Researcher: The target is the Transcriptional repressor PaaX-like central Cas2-like domain-containing protein from Candidatus Yanofskybacteria.

Target sequence: MNKSKNKGTKTLKNVRAFGVVKTILAVLQETVGITIKSFFPHPYSHIFCNHKNKQDFYLAIHRLNKRGLIKKIDGTFRLTRRGEKEAFFAHLDAQALLYKPKKLKWDGYWRMIIFDVPEKKRKYRDYLRQMLKTLGFKELQKSTWVTPYPIPDFLKELLWEERIKRFTRFINIKEIDYDQDLKKSFGLVKN

Starting minibinder: MSFFSPALRILNRLSPKRQLRLAKKLYAYFAQIYKETPESDPEYKKVLEKALDYIQKIIKKNSR

In silico complex, binder last:
């Protein structure tokens, strides 16, 4: 049974379907729109791209349209404003999974992010907290997060997002008092 | 022939700046999908590995 959500009964169809949807979103972010012919350009597309691939494309387009993430204008599929927003956060999520701080000698500076996001924007506050956890930041106290590593560019994009930027501060710090436990949590302590 | 081949073809036809931006997005998504693809589908993992290798070459070429 491949109908369950991805909860311990992993389905290969769900993984592949997300891959097709994500691919289309990425292409739409970097083009002015797509058509079937722009994606499958050869008159012999049935030879070079099997029937299953076209079916997967049509299904993905249907799902994206049903969710209001794309629309068809003058024969082309383009992102809606909601689609642009969802693609932005989906890209950040994917980048976070790739984030591996380089194994560099520590430069002696700490990077701190402080935020105070109002309750009416708690959805964005919770997203930011989860992102910082995923990237390996340590919470020193409520809404105060620290890392010894430079801030990756995609995190800077999130911090500059219009709904978040006015409630956050980035601070580069030379020294934190009583930091031995903090150093240990990042593997920066030898004897 | 995998579904990813048409996306890679579009990638190759973009300006170098757009090519780099799209390649970085595709790399991130394909790597995420690779991690989420179960070991019981090794054929799909191989397709993703080839696509990731190709995309990484594009990123390196356009990162100067």
């Amino acid at each position: 049974m491949n109908k369950s959500k991805n909860k311990g009964t992993k389905t290969l169809k769900n993984v592949r379907a997300f891959g097709v949807v994500k691919t289309i979103l990425a292409v739409l972010q970097e083009t002015v729109g797509i058509t079937i012919k722009s994606f499958f350009p050869h008159p012999y597309s049935h030879i070079f791209c099997n029937h299953k691939n076209k079916q997967d494309f049509y299904l993905a387009i249907h799902r994206l349209n049903k969710r209001g993430l794309i629309k068809k204008i003058d024969g082309t599929f383009r992102l809606t404003r909601r689609g642009e927003k969802e693609a932005f956060f989906a890209h950040l999520d994917a980048q976070a999974l790739l984030y591996k701080p380089k194994k560099l000698k520590w430069d002696g500076y700490w990077r701190m992010i402080i935020f105070d996001v109002p309750e009416k924007k708690r959805k964005y506050r919770d997203y930011l907290r989860q992102m910082l956890k995923t990237l390996g930041f340590k919470e020193l106290q409520k809404s105060t997060w620290v890392t010894p590593y430079p801030i990756p560019d995609f995190l800077k994009e999130l911090l500059w997002e219009e709904r978040i930027k006015r409630f956050t501060r980035f601070i580069n710090i030379k020294e934190i008092d009583y930091d031995q436990d903090l150093k240990k949590s990042f593997g920066l302590v030898k004897n | 022939m995998s579904f990813f081949s048409p996306a890679l073809r579009i990638l190759n036809r973009l300006s170098p700046k757009r090519q780099l931006r799209l390649a970085k997005k595709l790399y991130a998504y394909f790597a995420q999908i690779y991690k989420e693809t179960p070991e019981s589908d090794p054929e799909y993992k191989k397709v993703l590995e080839k696509a990731l290798d190709y995309i990484q070459k594009i990123i390196k070429k356009n990162s100067r």

Modeller: All structures and binding effects here are computed predictions, not experimental measurements.

Researcher: The first variant combines L14M, L22E and A28M in the binder. Loop residue L14 grazes target E30 and T31. On helix 2, L22 rests against target A26, V27 and E30, and A28 against A94 and Q95. What outcome would you anticipate?

Modeller: A large decline in predicted binding, with no reliable pose. Glutamate may be repelled by target E30, though the swaps can't be separated.

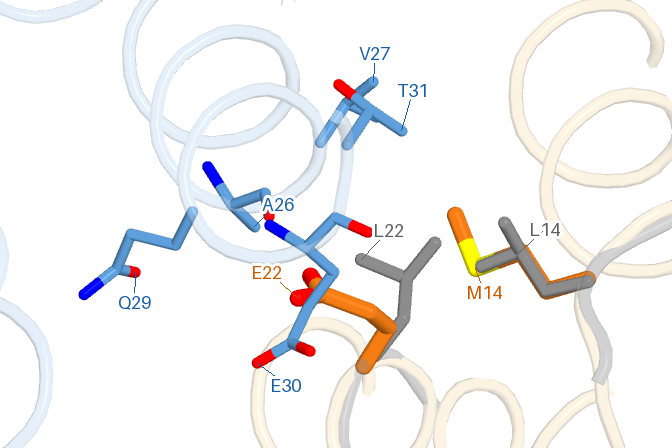
L22E and L14M overlaid on the earlier pose near target A26, V27, E30 and T31, with old side chains gray, new ones orange and target residues blue. Only one of the repeated predictions is pictured each time, with dashes for its possible hydrogen bonds; a bond that most other predictions lack is treated as absent in the text.

Researcher: For L22F alone, in that same spot, which way does predicted binding move?

Modeller: Sharply downward, again without a trustworthy pose. Phenylalanine is hydrophobic too, so its bulk or shape probably fits poorly.

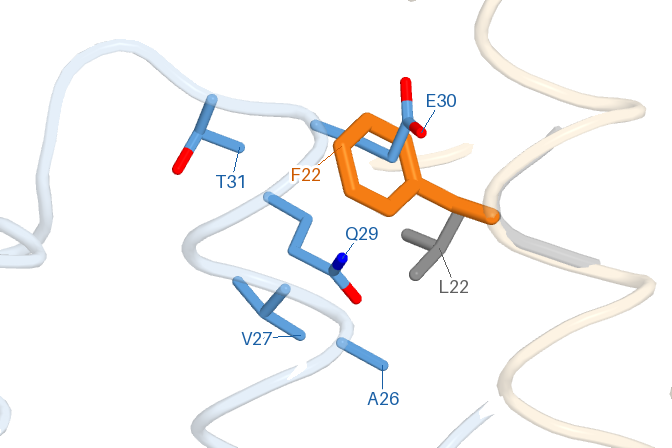
L22F overlaid on the earlier pose near target A26, V27 and E30.

Researcher: I10, on helix 1, touches target V27 and F39. Would I10M improve on the baseline?

Modeller: No, it's a predicted setback, and the placement becomes uncertain. That nonpolar patch may prefer compact, branched isoleucine to flexible methionine.

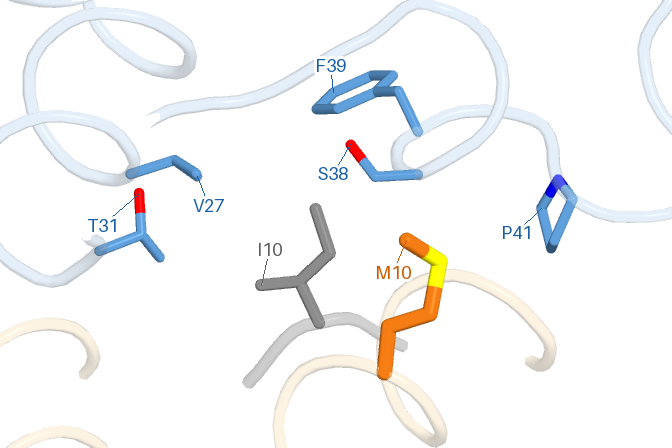
I10M overlaid on the earlier pose near target V27 and F39.

Researcher: I33, on helix 2, lies against target G19. Claim: I33M binds better. Agree or disagree?

Modeller: Agree, it's predicted to, and it becomes the baseline. Methionine keeps G19 and adds target V15, so its longer reach probably helps. Elsewhere, binder Y44 gains target L12, while binder D41 loses its salt bridge to R16.

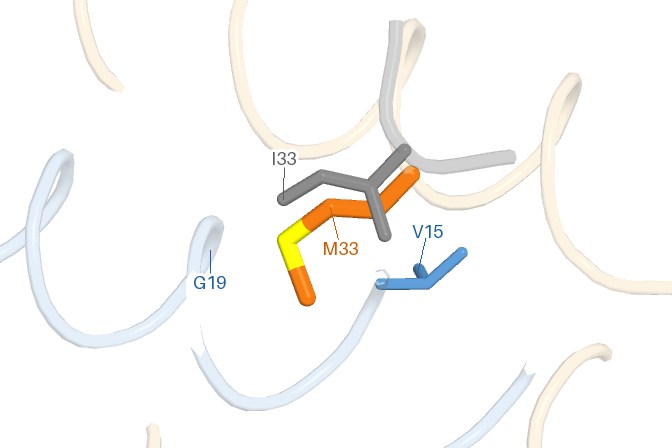
I33M beside target V15 and G19.

Researcher: Next come R9K and L22M. R9, on helix 1, hydrogen-bonds to the backbone of target S38 and F39 and touches P41. L22 still meets A26, V27 and E30. What do you expect?

Modeller: A steep predicted decline, with no dependable pose. Lysine offers fewer hydrogen-bond donors and methionine lacks leucine's branching, so either could matter.

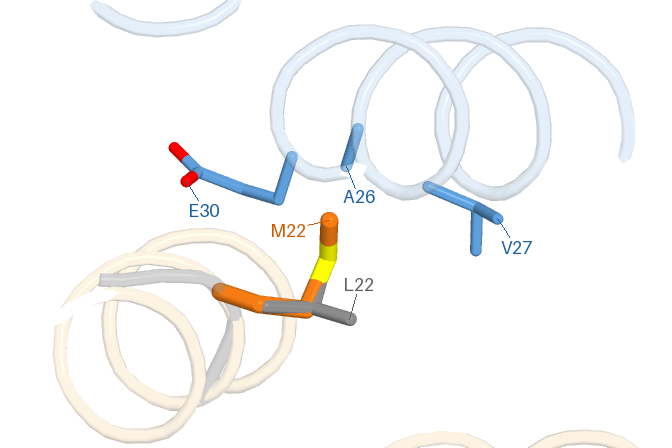
L22M overlaid on the earlier pose near target A26, V27 and E30.

Researcher: Loop residue F3 starts out against target V20, T23, F39, N53 and F57. Which direction does F3D take us?

Modeller: Predicted binding hardly moves, so the baseline stays. Aspartate makes no lasting contact, while binder E36 picks up target K10. Despite its broad footprint, the ring seems dispensable.

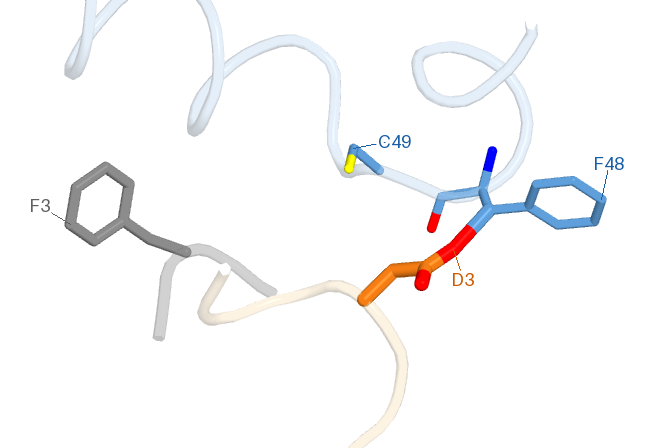
F3D near target F48 and C49, with the old binder overlaid on the new pose.

Researcher: K24, on helix 2, brushes target H91, and loop residue D41 now only brushes L12. Would K24Q with D41E be an advance?

Modeller: Yes, a predicted improvement, and both carry forward. Q24 has no stable contact, but E41 settles against L12, and binder M33 adds target F18. Glutamate's extra length may help, though neither swap is tested alone.

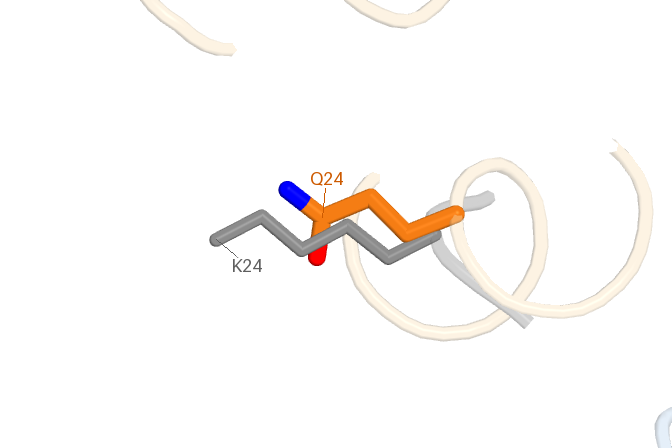
K24Q, with no target residue close enough to draw.

Researcher: S5, on helix 1, has no regular target contact. Y29, on helix 2, touches target F18, K22, A90, H91 and A94, and hydrogen-bonds to the H91 backbone. Claim: S5K with Y29I binds better.

Modeller: Disagree, predicted binding weakens. K5 stays unengaged and I29 retains only K22. Binder F3 also loses target N53, and P6 loses F40. The likely cause is that isoleucine lacks tyrosine's reach and hydroxyl.

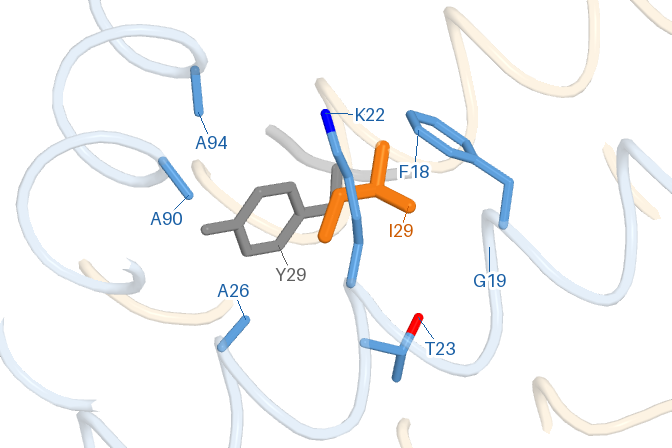
Y29I among target F18, K22, A90 and A94.

Researcher: What do you anticipate from K25T, A31Q and P38R? On helix 2, K25 touches target A26, Q29 and H91 and forms a salt bridge with E30, while A31 meets L98. Loop residue P38 skims target K10.

Modeller: A predicted decline. T25 hydrogen-bonds to H91 but gives up the salt bridge, Q31 only grazes L98, and R38 lies against K10 and T11. The lost charge pair may outweigh small gains elsewhere, but the blame could be shared.

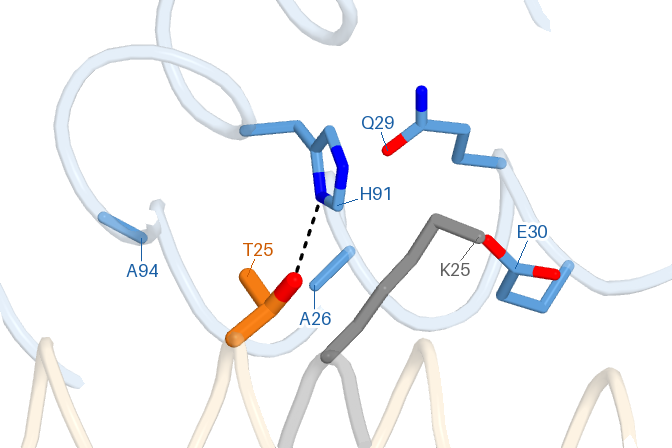
K25T near target A26, Q29, E30 and H91.

Researcher: L26, on helix 2, leans on target T23. Up or down for L26H?

Modeller: Far down in the predictions, with no convincing pose. A polar, rigid ring probably suits this spot poorly, however modest leucine's contact looks.

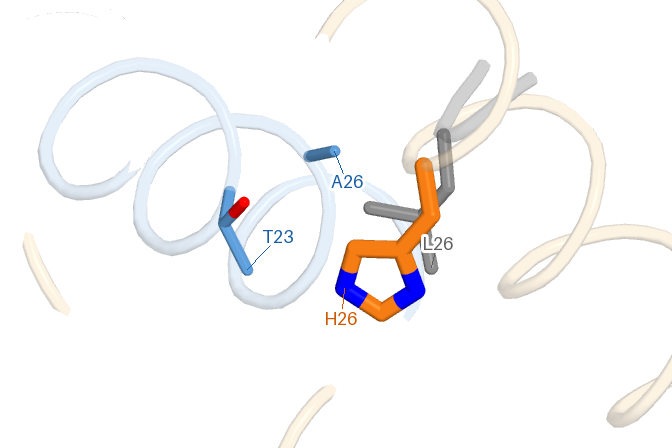
L26H overlaid on the earlier pose near target T23 and A26.

Researcher: At the binder's N-terminus, M1 grazes target N50 and N53, and S2 grazes N53. L8, on helix 1, makes no persistent contact. Would M1V, S2D and L8F together beat the baseline?

Modeller: Yes, predicted binding improves, making this the baseline. None of the new residues holds on to the target. Binder F4 gains target T23, and binder E36 forms a backbone hydrogen bond with K10. The benefit may be indirect, and the contacts don't reveal which swap matters.

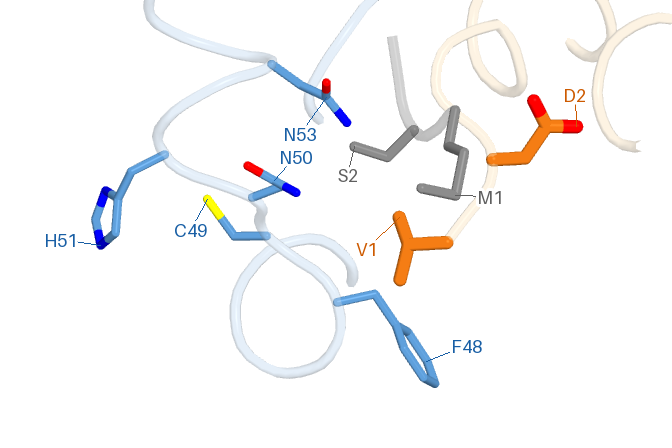
S2D and M1V near target N50, H51 and N53.

Researcher: P6, on helix 1, touches target F39, and Y29 still spans F18, K22, A90, H91 and A94. Claim: P6G with Y29I binds better.

Modeller: Disagree, it's predicted to be much worse. G6 merely skims S38 and F39, and I29 reaches only G19 and K22. Binder F3 and F4 lose contacts too. Both Y29I variants decline, implicating the missing tyrosine, and glycine may also loosen helix 1.

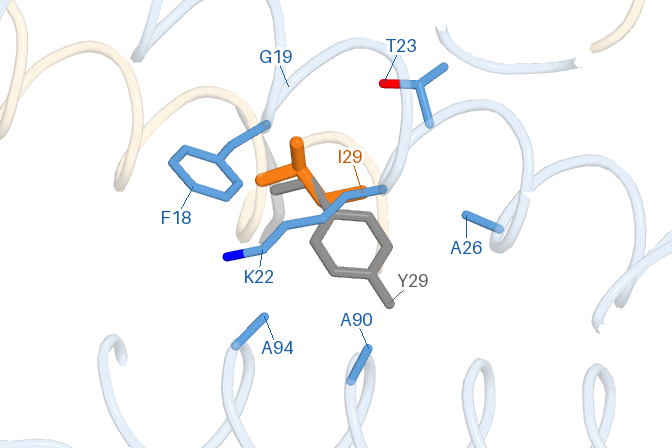
Y29I among target F18, G19, K22 and A94.

Researcher: What would you expect from F4W, I10Q and L22Q? Loop residue F4 covers target G19 and T23, I10 meets V27 and F39, and L22 meets A26, V27 and E30.

Modeller: A large predicted loss, without a credible pose. Polar glutamines probably spoil the hydrophobic contact around V27. Tryptophan's share is unknown.

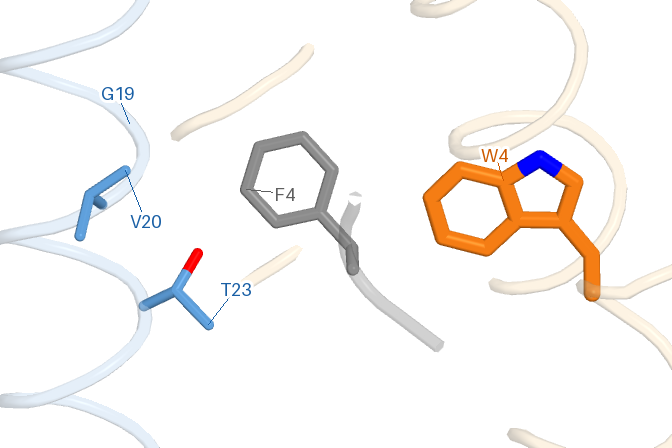
F4W overlaid on the earlier pose near target G19, V20 and T23.

Researcher: By now R9 touches only target P41. Which way does R9K go alone?

Modeller: Essentially no predicted change, and the baseline stands, although lysine lets go of P41. That points to L22M in the earlier pair, with the caveat that R9 had backbone hydrogen bonds then.

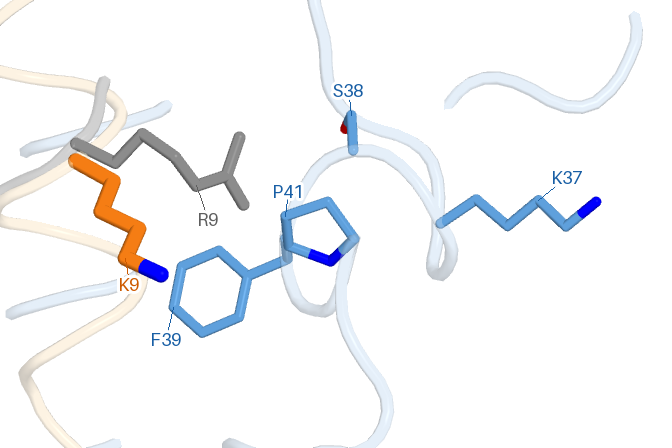
R9K near target S38, F39 and P41.

Researcher: F3 now touches target V20 and N53, and P38 rests on K10. Would F3Y with P38T be a step up?

Modeller: No, it's a major predicted setback. Y3 shifts to target R16 and T38 disengages. Binder E36 loses its hydrogen bond to K10, and Y29 trades F18 for A26. Since F3D is tolerated earlier, losing proline's rigidity may be responsible, though tyrosine could also disturb the pose.

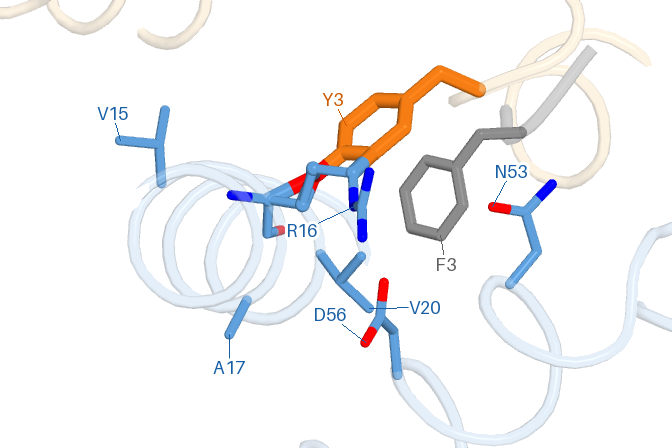
F3Y near target R16, V20 and N53.

Researcher: Which design comes out best overall?

Modeller: The one carrying M1V, S2D, L8F, K24Q, I33M and D41E. Its predicted binding is far better than the start's, and its interface is modelled with confidence.

Final sequence: VDFFSPAFRILNRLSPKRQLRLAQKLYAYFAQMYKETPESEPEYKKVLEKALDYIQKIIKKNSR

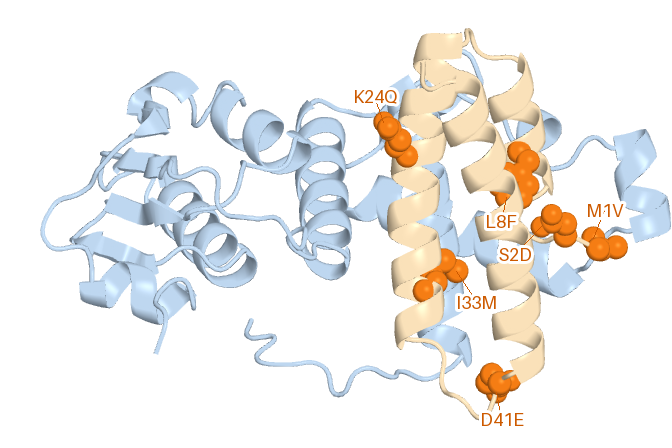
The final complex, with the target pale blue, the binder pale orange and side chains that differ from the start as orange spheres.

Researcher: So what does this target want from a binder?

Modeller: The predictions favor well-fitted hydrophobic side chains along the target's helical surface: binder I10 against V27 and F39, L22 against A26 and V27, L26 against T23, and the longer M33 across V15, F18 and G19. They also favor tyrosine at 29, bridging target F18 and K22 to the helix around H91. Binder R18, R21 and K25 supply positive charge around target E30, though their individual worth is untested.

Avoid bulkier or polar replacements at 22, where every variant fares badly, along with methionine at 10 and histidine at 26. On weaker evidence, keep the prolines at 6 and 38. Position 3 tolerates aspartate and position 9 lysine, but neither brings a predicted gain.